Side-chain changes in an antibody Fv against a YCII-related protein

The target is a YCII-related domain-containing protein from Actinomycetes.

Target sequence: MRYLVTLKVTAQPDGPPPADLMDAIMKLGQEATESGSLLDTGGLAPSSEGARVEISGGRLIVSDGPFAEAKEMISYALYEVRSKEEAVEWASRFVRLHRDLWPGWEGEADVLRLFGPADFAPPA

Starting Fv, numbered sequentially along each chain: VH: EVQLVQSGAEVKKPGASVKVSCKASGYDFAGYRMHWVRQAPGQGLEWIGGIKPRNRETFYRRKFQGRVTMTADTSTSTVYMELSSLRSEDTAVYYCARGDVPFPNVLAYWGQGTLVTVSS VL: DVQVTQSPSSLSASVGDRVTITCRSSQSLSDTLGFNLLSWYLHKPGKAPQLLIYEASTRASGVPDRFSGSGSGTDFTLTISSLQPEDFATYYCQQGFGSPITFGQGTKVEIK

Structure prediction before any mutation:
């Protein structure tokens, strides 16, 4: 099963991330990759560099960012796991690293079921 | 241990093509981006492009667009870089380098380098 | 394209000296996670480049404590606190924020 995990940050301490946090994030990413669980991950630019395309009242509307959201999505990870609980465990480990190694950081990770090619593959 | 072993030195004439291989071992080949970087004599490091081995998505520096092709063979854990229409300015040591996660542009592991000499 | 420029282009130093190299980016290298996407490499002739520092200040595995990185946004520094004989090499900064990734022109550290 595939899960998309999206990260939103609501409070970020001043200055660069601590070196021990960076090392721990790298090790977690390597562990998830080597187990076959992490398929892809990336950071997002701020929404001020983005655009929104929408249909409203039957009209196409294109607007530049920033978007008026309370929390901005800043990264994603794509997991291939056996259950939602496994995806939640990866996400929990990630946010706990920030809590433990970067005091004052606050954020949340949404864990969303994603249908991918494997969900539509013929039975073996 | 992570190892990247490249093919041997090559001597080519202008207008020819060269294909350099980079065989990876000691890690999940599909999980990490592979980059190619070169150094011409007396020059600094120059990024050529990269490939995601899982889906074979490529990204090339614009200067090399149209002359470079990168491919990956997951069954042999090998990445290839082919550079065509060679010029004397393409004389360089060519390196493969593995990206990391979640930082794909951090080049922690490098091949030993492949000298490509282009001369008439 | 994001450009990074190193200073100085070369320097002469003795074993035991403190060495400082700067790297300036044409635009901020900070992503939305607060990561500064700048790395430092050591390169000796006939050898592959070696990663020293990533994310501006994090030492790569096995890199000695005498190497440290600092800076954020557009201005970054590599410091070697006590130069050793094996540290005479060319040093490169590299931005990983944008595509293409780009290297500084290099700083050659020579024995005085």
């Amino acid at each position: 099963m595939r899960y998309l995990v999206t990260l939103k940050v609501t409070a970020q301490p001043d200055g660069p991330p601590p070196a021990d946090l960076m090392d721990a994030i790298m090790k977690l990413g390597q562990e998830a990759t080597e187990s076959g669980s992490l398929l892809d991950t990336g950071g997002l630019a701020p929404s001020s560099e983005g655009a929104r395309v929408e249909i409203s009242g039957g009209r196409l509307i294109v607007s530049d960012g920033p978007f008026a959201e309370a929390k901005e999505m800043i990264s994603y990870a794509l997991y291939e796991v056996r259950s939602k609980e496994e995806a939640v465990e990866w996400a929990s480990r990630f946010v706990r690293l920030h809590r433990d190694l970067w005091p004052g950081w606050e954020g949340e990770a949404d864990v969303l079921r994603l249908f991918g090619p494997a969900d539509f593959a013929p039975p073996a | 241990e992570v190892q990247l072993v490249q093919s041997g030195a090559e001597v080519k004439k202008p207008g020819a093509s060269v294909k350099v291989s980079c065989k990876a071992s000691g890690y999940d080949f599909a999980g990490y981006r592979m980059h190619w970087v070169r150094q011409a004599p007396g020059q600094g490091l120059e990024w050529i492009g990269g490939i995601k081995p899982r889906n074979r998505e490529t990204f090339y520096r614009r200067k090399f667009q149209g002359r470079v092709t990168m491919t990956a063979d997951t069954s042999t854990s090998t990445v290839y870089m082919e550079l065509s229409s060679l010029r004397s300015e393409d004389t360089a040591v060519y390196y493969c380098a593995r990206g990391d996660v979640p930082f794909p542009n951090v080049l922690a592991y490098w091949g030993q380098g492949t000298l490509v000499t282009v001369s008439s | 394209d994001v450009q990074v420029t190193q200073s100085p282009s070369s320097l002469s130093a003795s074993v035991g000296d403190r060495v400082t190299i700067t790297c300036r980016s044409s635009q901020s290298l900070s992503d939305t996670l607060g990561f500064n996407l700048l790395s430092w490499y050591l390169h000796k002739p006939g050898k592959a480049p070696q990663l020293l520092i990533y994310e501006a200040s994090t030492r790569a595995s096995g890199v000695p404590d005498r190497f440290s990185g600092s800076g954020s946004g557009t201005d970054f520094t590599l410091t070697i606190s006590s130069l050793q004989p094996e540290d005479f090499a060319t040093y490169y900064c590299q931005q990983g924020f944008g595509s293409p990734i780009t290297f500084g022109q290099g700083t050659k550290v020579e024995i005085k």

All structures and effects on binding are computed estimates, and none has been tested by experiment.

If heavy Y27->R + light T32->V is applied to the starting design, predicted binding goes down. Heavy Y27 only grazes target E34, while light T32 hydrogen-bonds to the backbone of target L44 and rests against A45, P46 and I74. Valine lacks threonine's hydroxyl and may lose that bond, but the variant has no reliable pose and either mutation could be responsible. The start remains the working design.

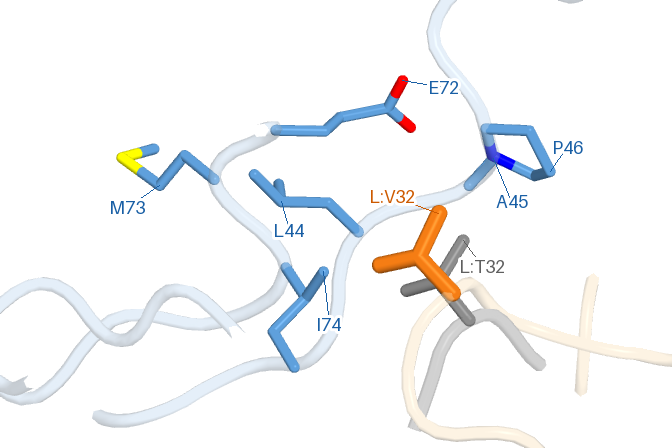
Light T32->V near target L44, A45, P46 and I74, with the old side chain gray, the new one orange and target residues blue. These views use one predicted model apiece and draw its polar contacts as dashes; some don't hold up in repeat predictions, and the text doesn't count them.

Variant light Y54->L is modeled as roughly equivalent to the working design. This framework tyrosine lies against target M26, and leucine touches both M22 and M26. Either side chain appears to suit these nonpolar methionines at this stage, and the tyrosine stays.

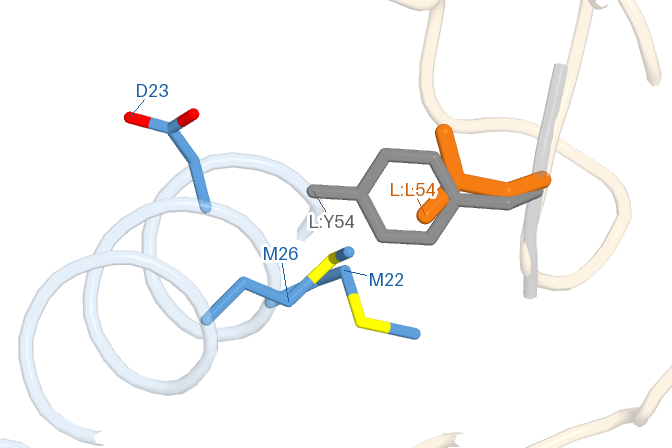
Light Y54->L beside target M22, D23 and M26.

Light F35->W greatly improves predicted binding. In CDR-L1, the phenylalanine contacts target P17 and M22, whereas tryptophan contacts M22 and I25. The larger ring plausibly covers the hydrophobic face of the target helix better. Elsewhere, light T58 gains target D23, while heavy V101 and P102 lose target Q30 and M26, respectively. Light W35 joins the working design.

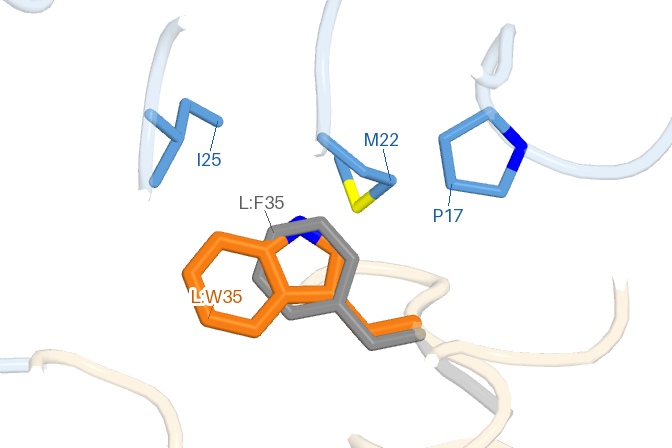
Light F35->W among target P17, M22 and I25.

Swapped into the working design, heavy D100->Y is predicted to impair binding severely. This CDR-H3 aspartate leans on target M26 and hydrogen-bonds to Q30. A bulky ring may be unable to reproduce that short polar link, though the variant cannot be placed with confidence. The aspartate stays.

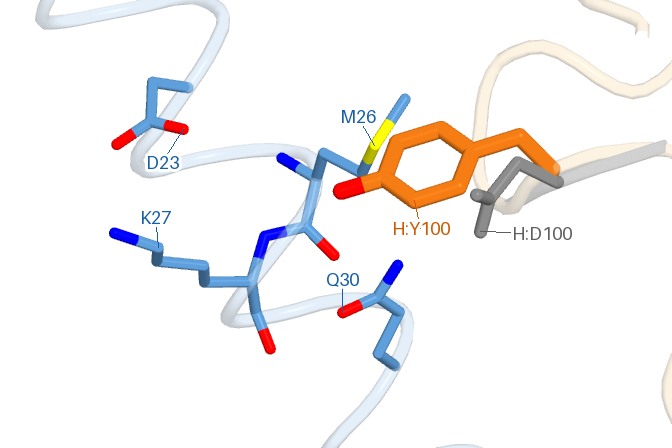
Heavy D100->Y, overlaid on the earlier pose, near target M26, K27 and Q30.

Checked in silico, heavy D100->L + light T32->F looks like a large downgrade and is set aside. Both original residues make hydrogen bonds, heavy D100 to target Q30 and light T32 to the backbone of target L44 and now I74. Neither new side chain offers a polar group, which is a possible cause, but no dependable pose emerges and the two effects cannot be separated.

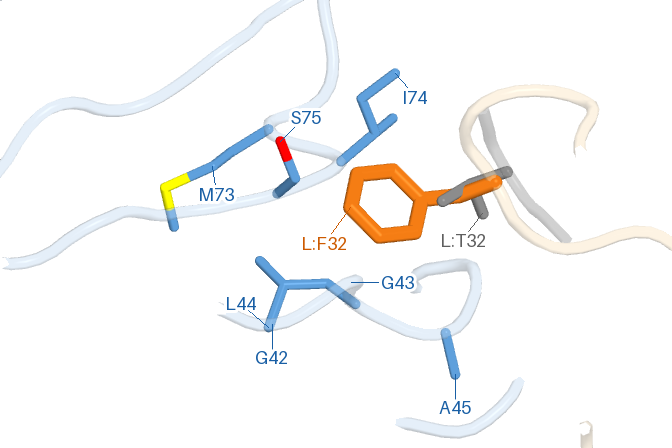
Light T32->F, overlaid on the earlier pose, near target L44, A45 and I74.

If heavy V101->W + light G34->S is applied, binding is expected to fall sharply. Heavy V101 sits against target G29, where the absence of a side chain lets CDR-H3 approach the helix closely, and light G34 just brushes target Q12 and P17. Tryptophan might crowd the helix, or serine might strain CDR-L1. The modeled complex is too uncertain to say, and neither mutation is kept.

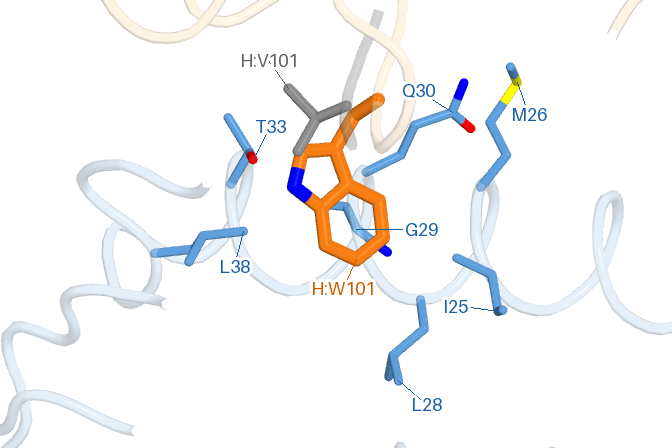
Heavy V101->W, overlaid on the earlier pose, near target G29, Q30, T33 and L38.

Variant light T32->F + light W35->F behaves in the prediction as a badly compromised binder and is dropped. Light F32 still touches target A45, P46 and I74 but loses the backbone hydrogen bonds. Light F35 returns to target P17 and M22, giving up I25. Undoing the tryptophan could explain much of the loss, so the cost of light F32 itself remains uncertain.

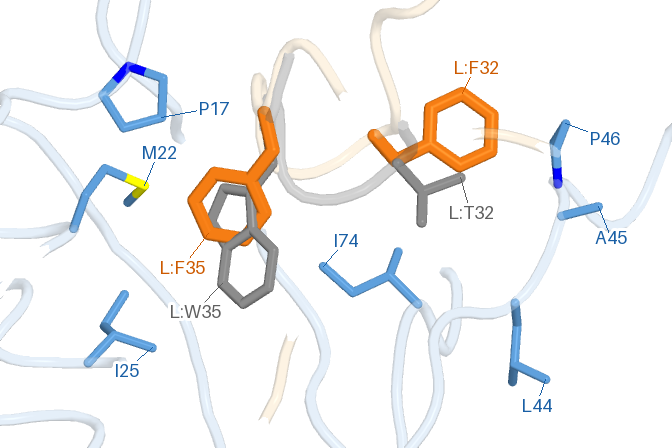
Light T32->F + light W35->F with target P17, M22, I25, L44 and I74.

Heavy P102->F improves computed binding. The proline in CDR-H3 touches only target I25, while phenylalanine also reaches G29, L38, T41 and F94. The ring appears to fill a largely hydrophobic hollow beside the helix. Its neighbor heavy V101 gains target T33 and L38, although light L33 and T58 lose target S75 and D23, respectively. Heavy F102 is carried forward.

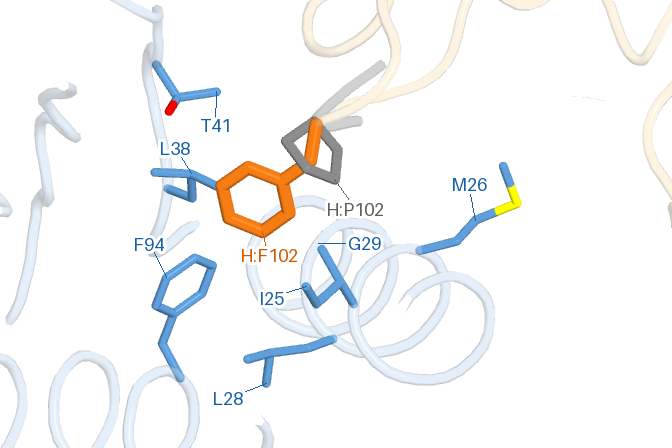
Heavy P102->F among target I25, G29, L38, T41 and F94.

Swapped into the working design, heavy V106->T leaves predicted binding about the same. Valine and threonine are similar in shape, and each only skims target M26, so this CDR-H3 position probably feels little of the added polarity. The valine is retained.

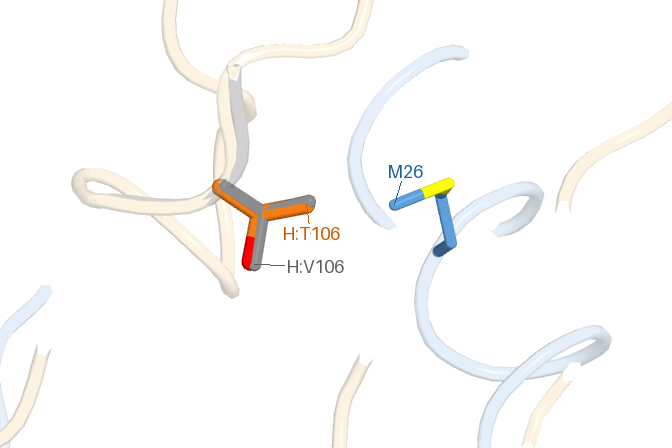
Heavy V106->T beside target M26.

Checked in silico on the present working design, light Y54->L looks like a downgrade. Leucine again touches target M22 and M26, but now heavy D100 loses its hold on target Q30, including the hydrogen bond, and heavy Y32 stops packing against target E34. A new contact between light W35 and target L21 apparently does not compensate. A mutation that is neutral in one background can thus be costly in another, and the tyrosine stays.

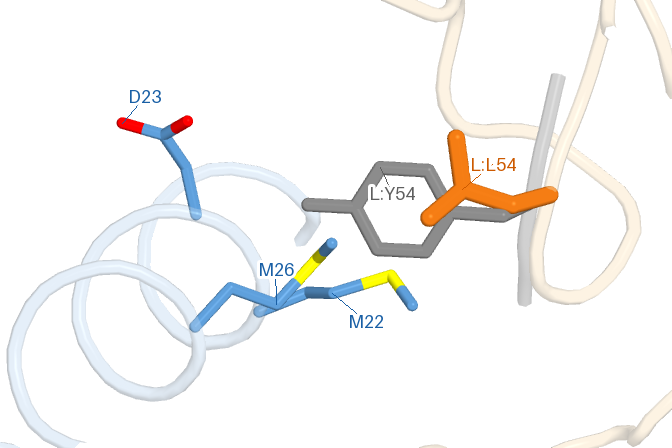
Light Y54->L with target M22, D23 and M26.

If heavy V101->L + heavy V106->Y is applied, predicted binding drops steeply. Heavy V101 now nestles against target G29, T33 and L38, while heavy V106 hardly reaches target M26. Both replacements add bulk to CDR-H3 and may overcrowd it, but there is no trustworthy pose to inspect. As with the tryptophan at heavy 101, a second mutation clouds the cause. The pair is discarded.

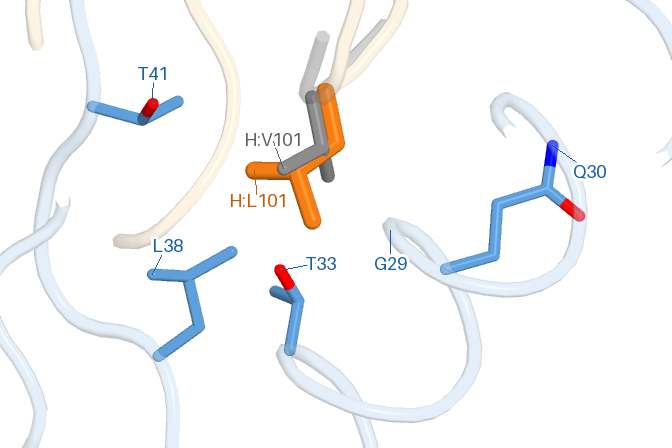
Heavy V101->L, overlaid on the earlier pose, near target G29, T33 and L38.

Variant heavy Y27->K is modeled as a much poorer binder. Lysine makes fuller contact with target E34 than the tyrosine does, and their charges are complementary. Yet heavy D28 loses its backbone hydrogen bond to that glutamate, heavy Y32 loses its packing there, and heavy V101 parts from target T33. The tyrosine, which is kept, may support the shape of CDR-H1 and so position its neighbors.

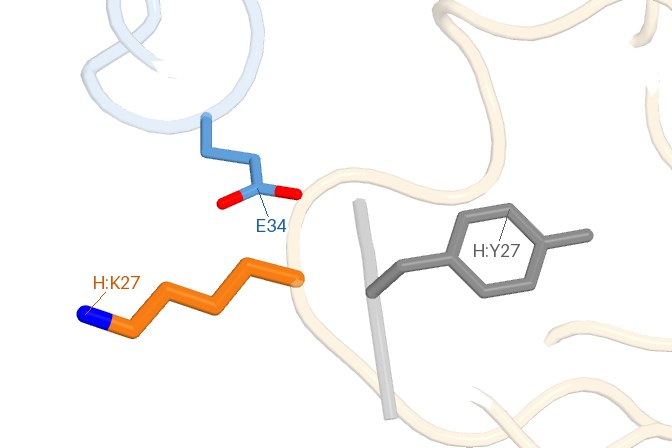
Heavy Y27->K beside target E34.

Heavy D100->N greatly weakens predicted binding and is not adopted. The aspartate touches target M26 and Q30 and hydrogen-bonds to the latter. Asparagine is nearly the same size, which suggests that charge or the arrangement of hydrogen-bond acceptors matters here, although the variant gives no reliable structure to confirm it.

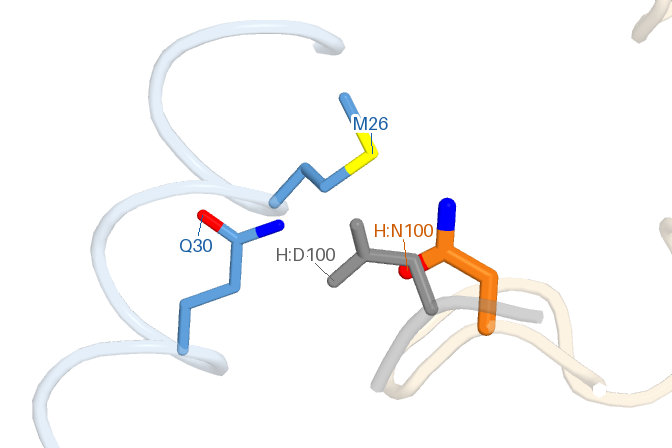
Heavy D100->N beside target M26 and Q30.

Swapped into the working design, heavy F102->Q impairs modeled binding. Glutamine keeps only target I25 from the ring's set of contacts, and heavy R54 loses a hydrogen bond to the backbone of target L39. A flexible polar side chain seems a poor filling for this hollow, so phenylalanine remains.

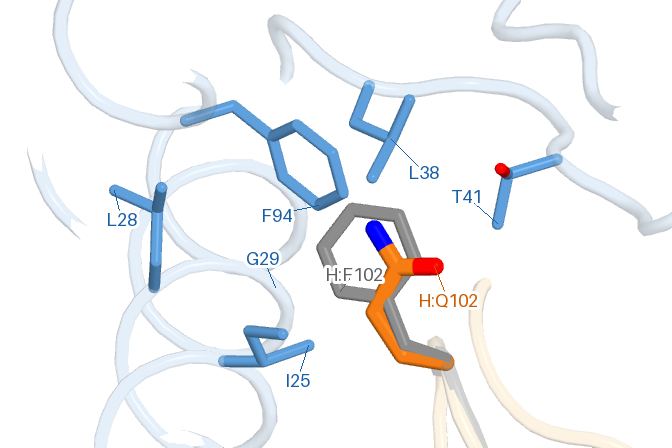
Heavy F102->Q among target I25, G29, L38, T41 and F94.

Checked in silico, light L33->D looks like a wash. Both side chains touch target I74 despite their very different chemistry, which suggests that this CDR-L1 contact depends little on hydrophobic burial. The working design keeps leucine.

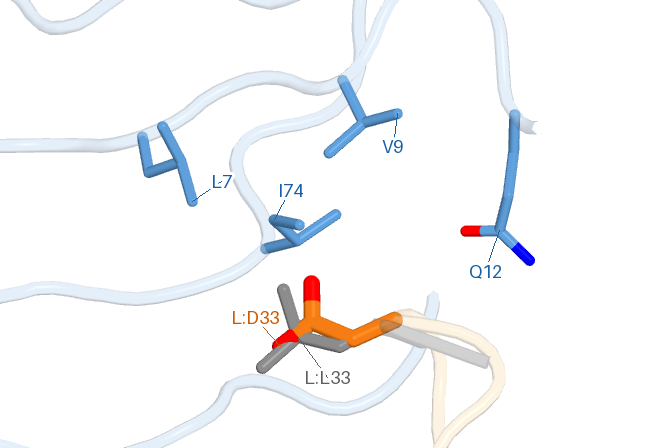
Light L33->D near target L7, V9, Q12 and I74.

If heavy D28->T + light S30->K is applied, predicted binding goes up. Heavy T28 preserves the backbone hydrogen bond to target E34 and adds one from its side chain, while removing a negative charge beside that glutamate. Light 30 has no steady target contact as serine or lysine, though light E55 gains target P17. The threonine offers the more visible explanation, but this step does not isolate it. Both mutations are carried forward.

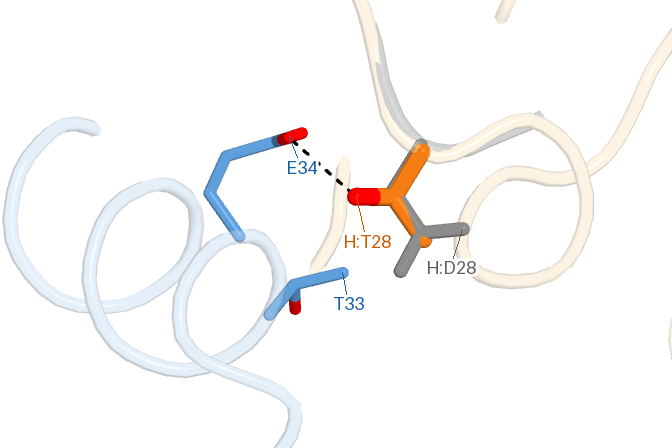
Heavy D28->T beside target T33 and E34.

Variant heavy D100->N, made on this updated working design, is predicted to be a weaker binder. This time the model shows asparagine still against target M26 but without the packing or hydrogen bond to Q30. That supports the inference that the carboxylate anchors CDR-H3 to the glutamine, and aspartate is retained.

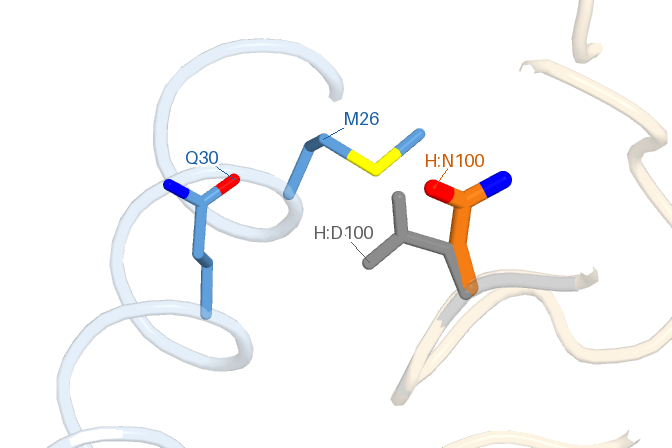
Heavy D100->N with target M26 and Q30.

The best design of the series carries heavy D28->T + heavy P102->F + light S30->K + light F35->W. It is predicted to bind far better than the start, and its interface is modeled with confidence.

Final Fv: VH: EVQLVQSGAEVKKPGASVKVSCKASGYTFAGYRMHWVRQAPGQGLEWIGGIKPRNRETFYRRKFQGRVTMTADTSTSTVYMELSSLRSEDTAVYYCARGDVFFPNVLAYWGQGTLVTVSS VL: DVQVTQSPSSLSASVGDRVTITCRSSQSLKDTLGWNLLSWYLHKPGKAPQLLIYEASTRASGVPDRFSGSGSGTDFTLTISSLQPEDFATYYCQQGFGSPITFGQGTKVEIK

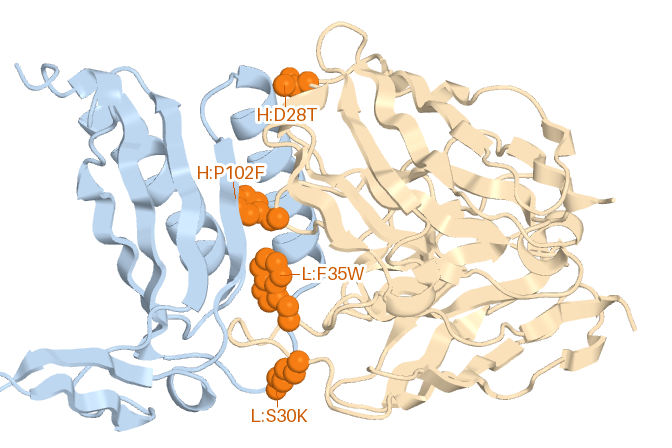
The whole final complex, with the target pale blue, the binder pale orange and side chains that differ from the start as orange spheres.

Against this target, the predictions favor large aromatic side chains on the hydrophobic surface around the helix. Tryptophan at light 35 covers target P17, M22 and I25, and phenylalanine at heavy 102 reaches from target I25 to L38, T41 and F94. Heavy F103 and light Y54 add cover over target M26, with tyrosine preferred to leucine at light 54 once heavy F102 is present.

Around that core, they favor compact polar side chains that form hydrogen bonds. The clearest is aspartate at heavy 100 for target Q30. Threonine at light 32 for the target L44 backbone and threonine at heavy 28 for target E34 are supported only by paired mutations, the latter alongside light K30. In the final model, heavy Y32 also hydrogen-bonds to target E34, heavy R54 bonds to the target L39 backbone, and heavy K52 forms a salt bridge with target D40, though none of these is varied.

The predictions argue against replacing heavy D100, even with asparagine, putting glutamine at heavy 102, or trading heavy Y27 for a basic residue. Less certainly, they disfavor enlarging heavy V101 or making light 32 nonpolar. Threonine at heavy 106 and aspartate at light 33 are tolerated but bring no predicted gain.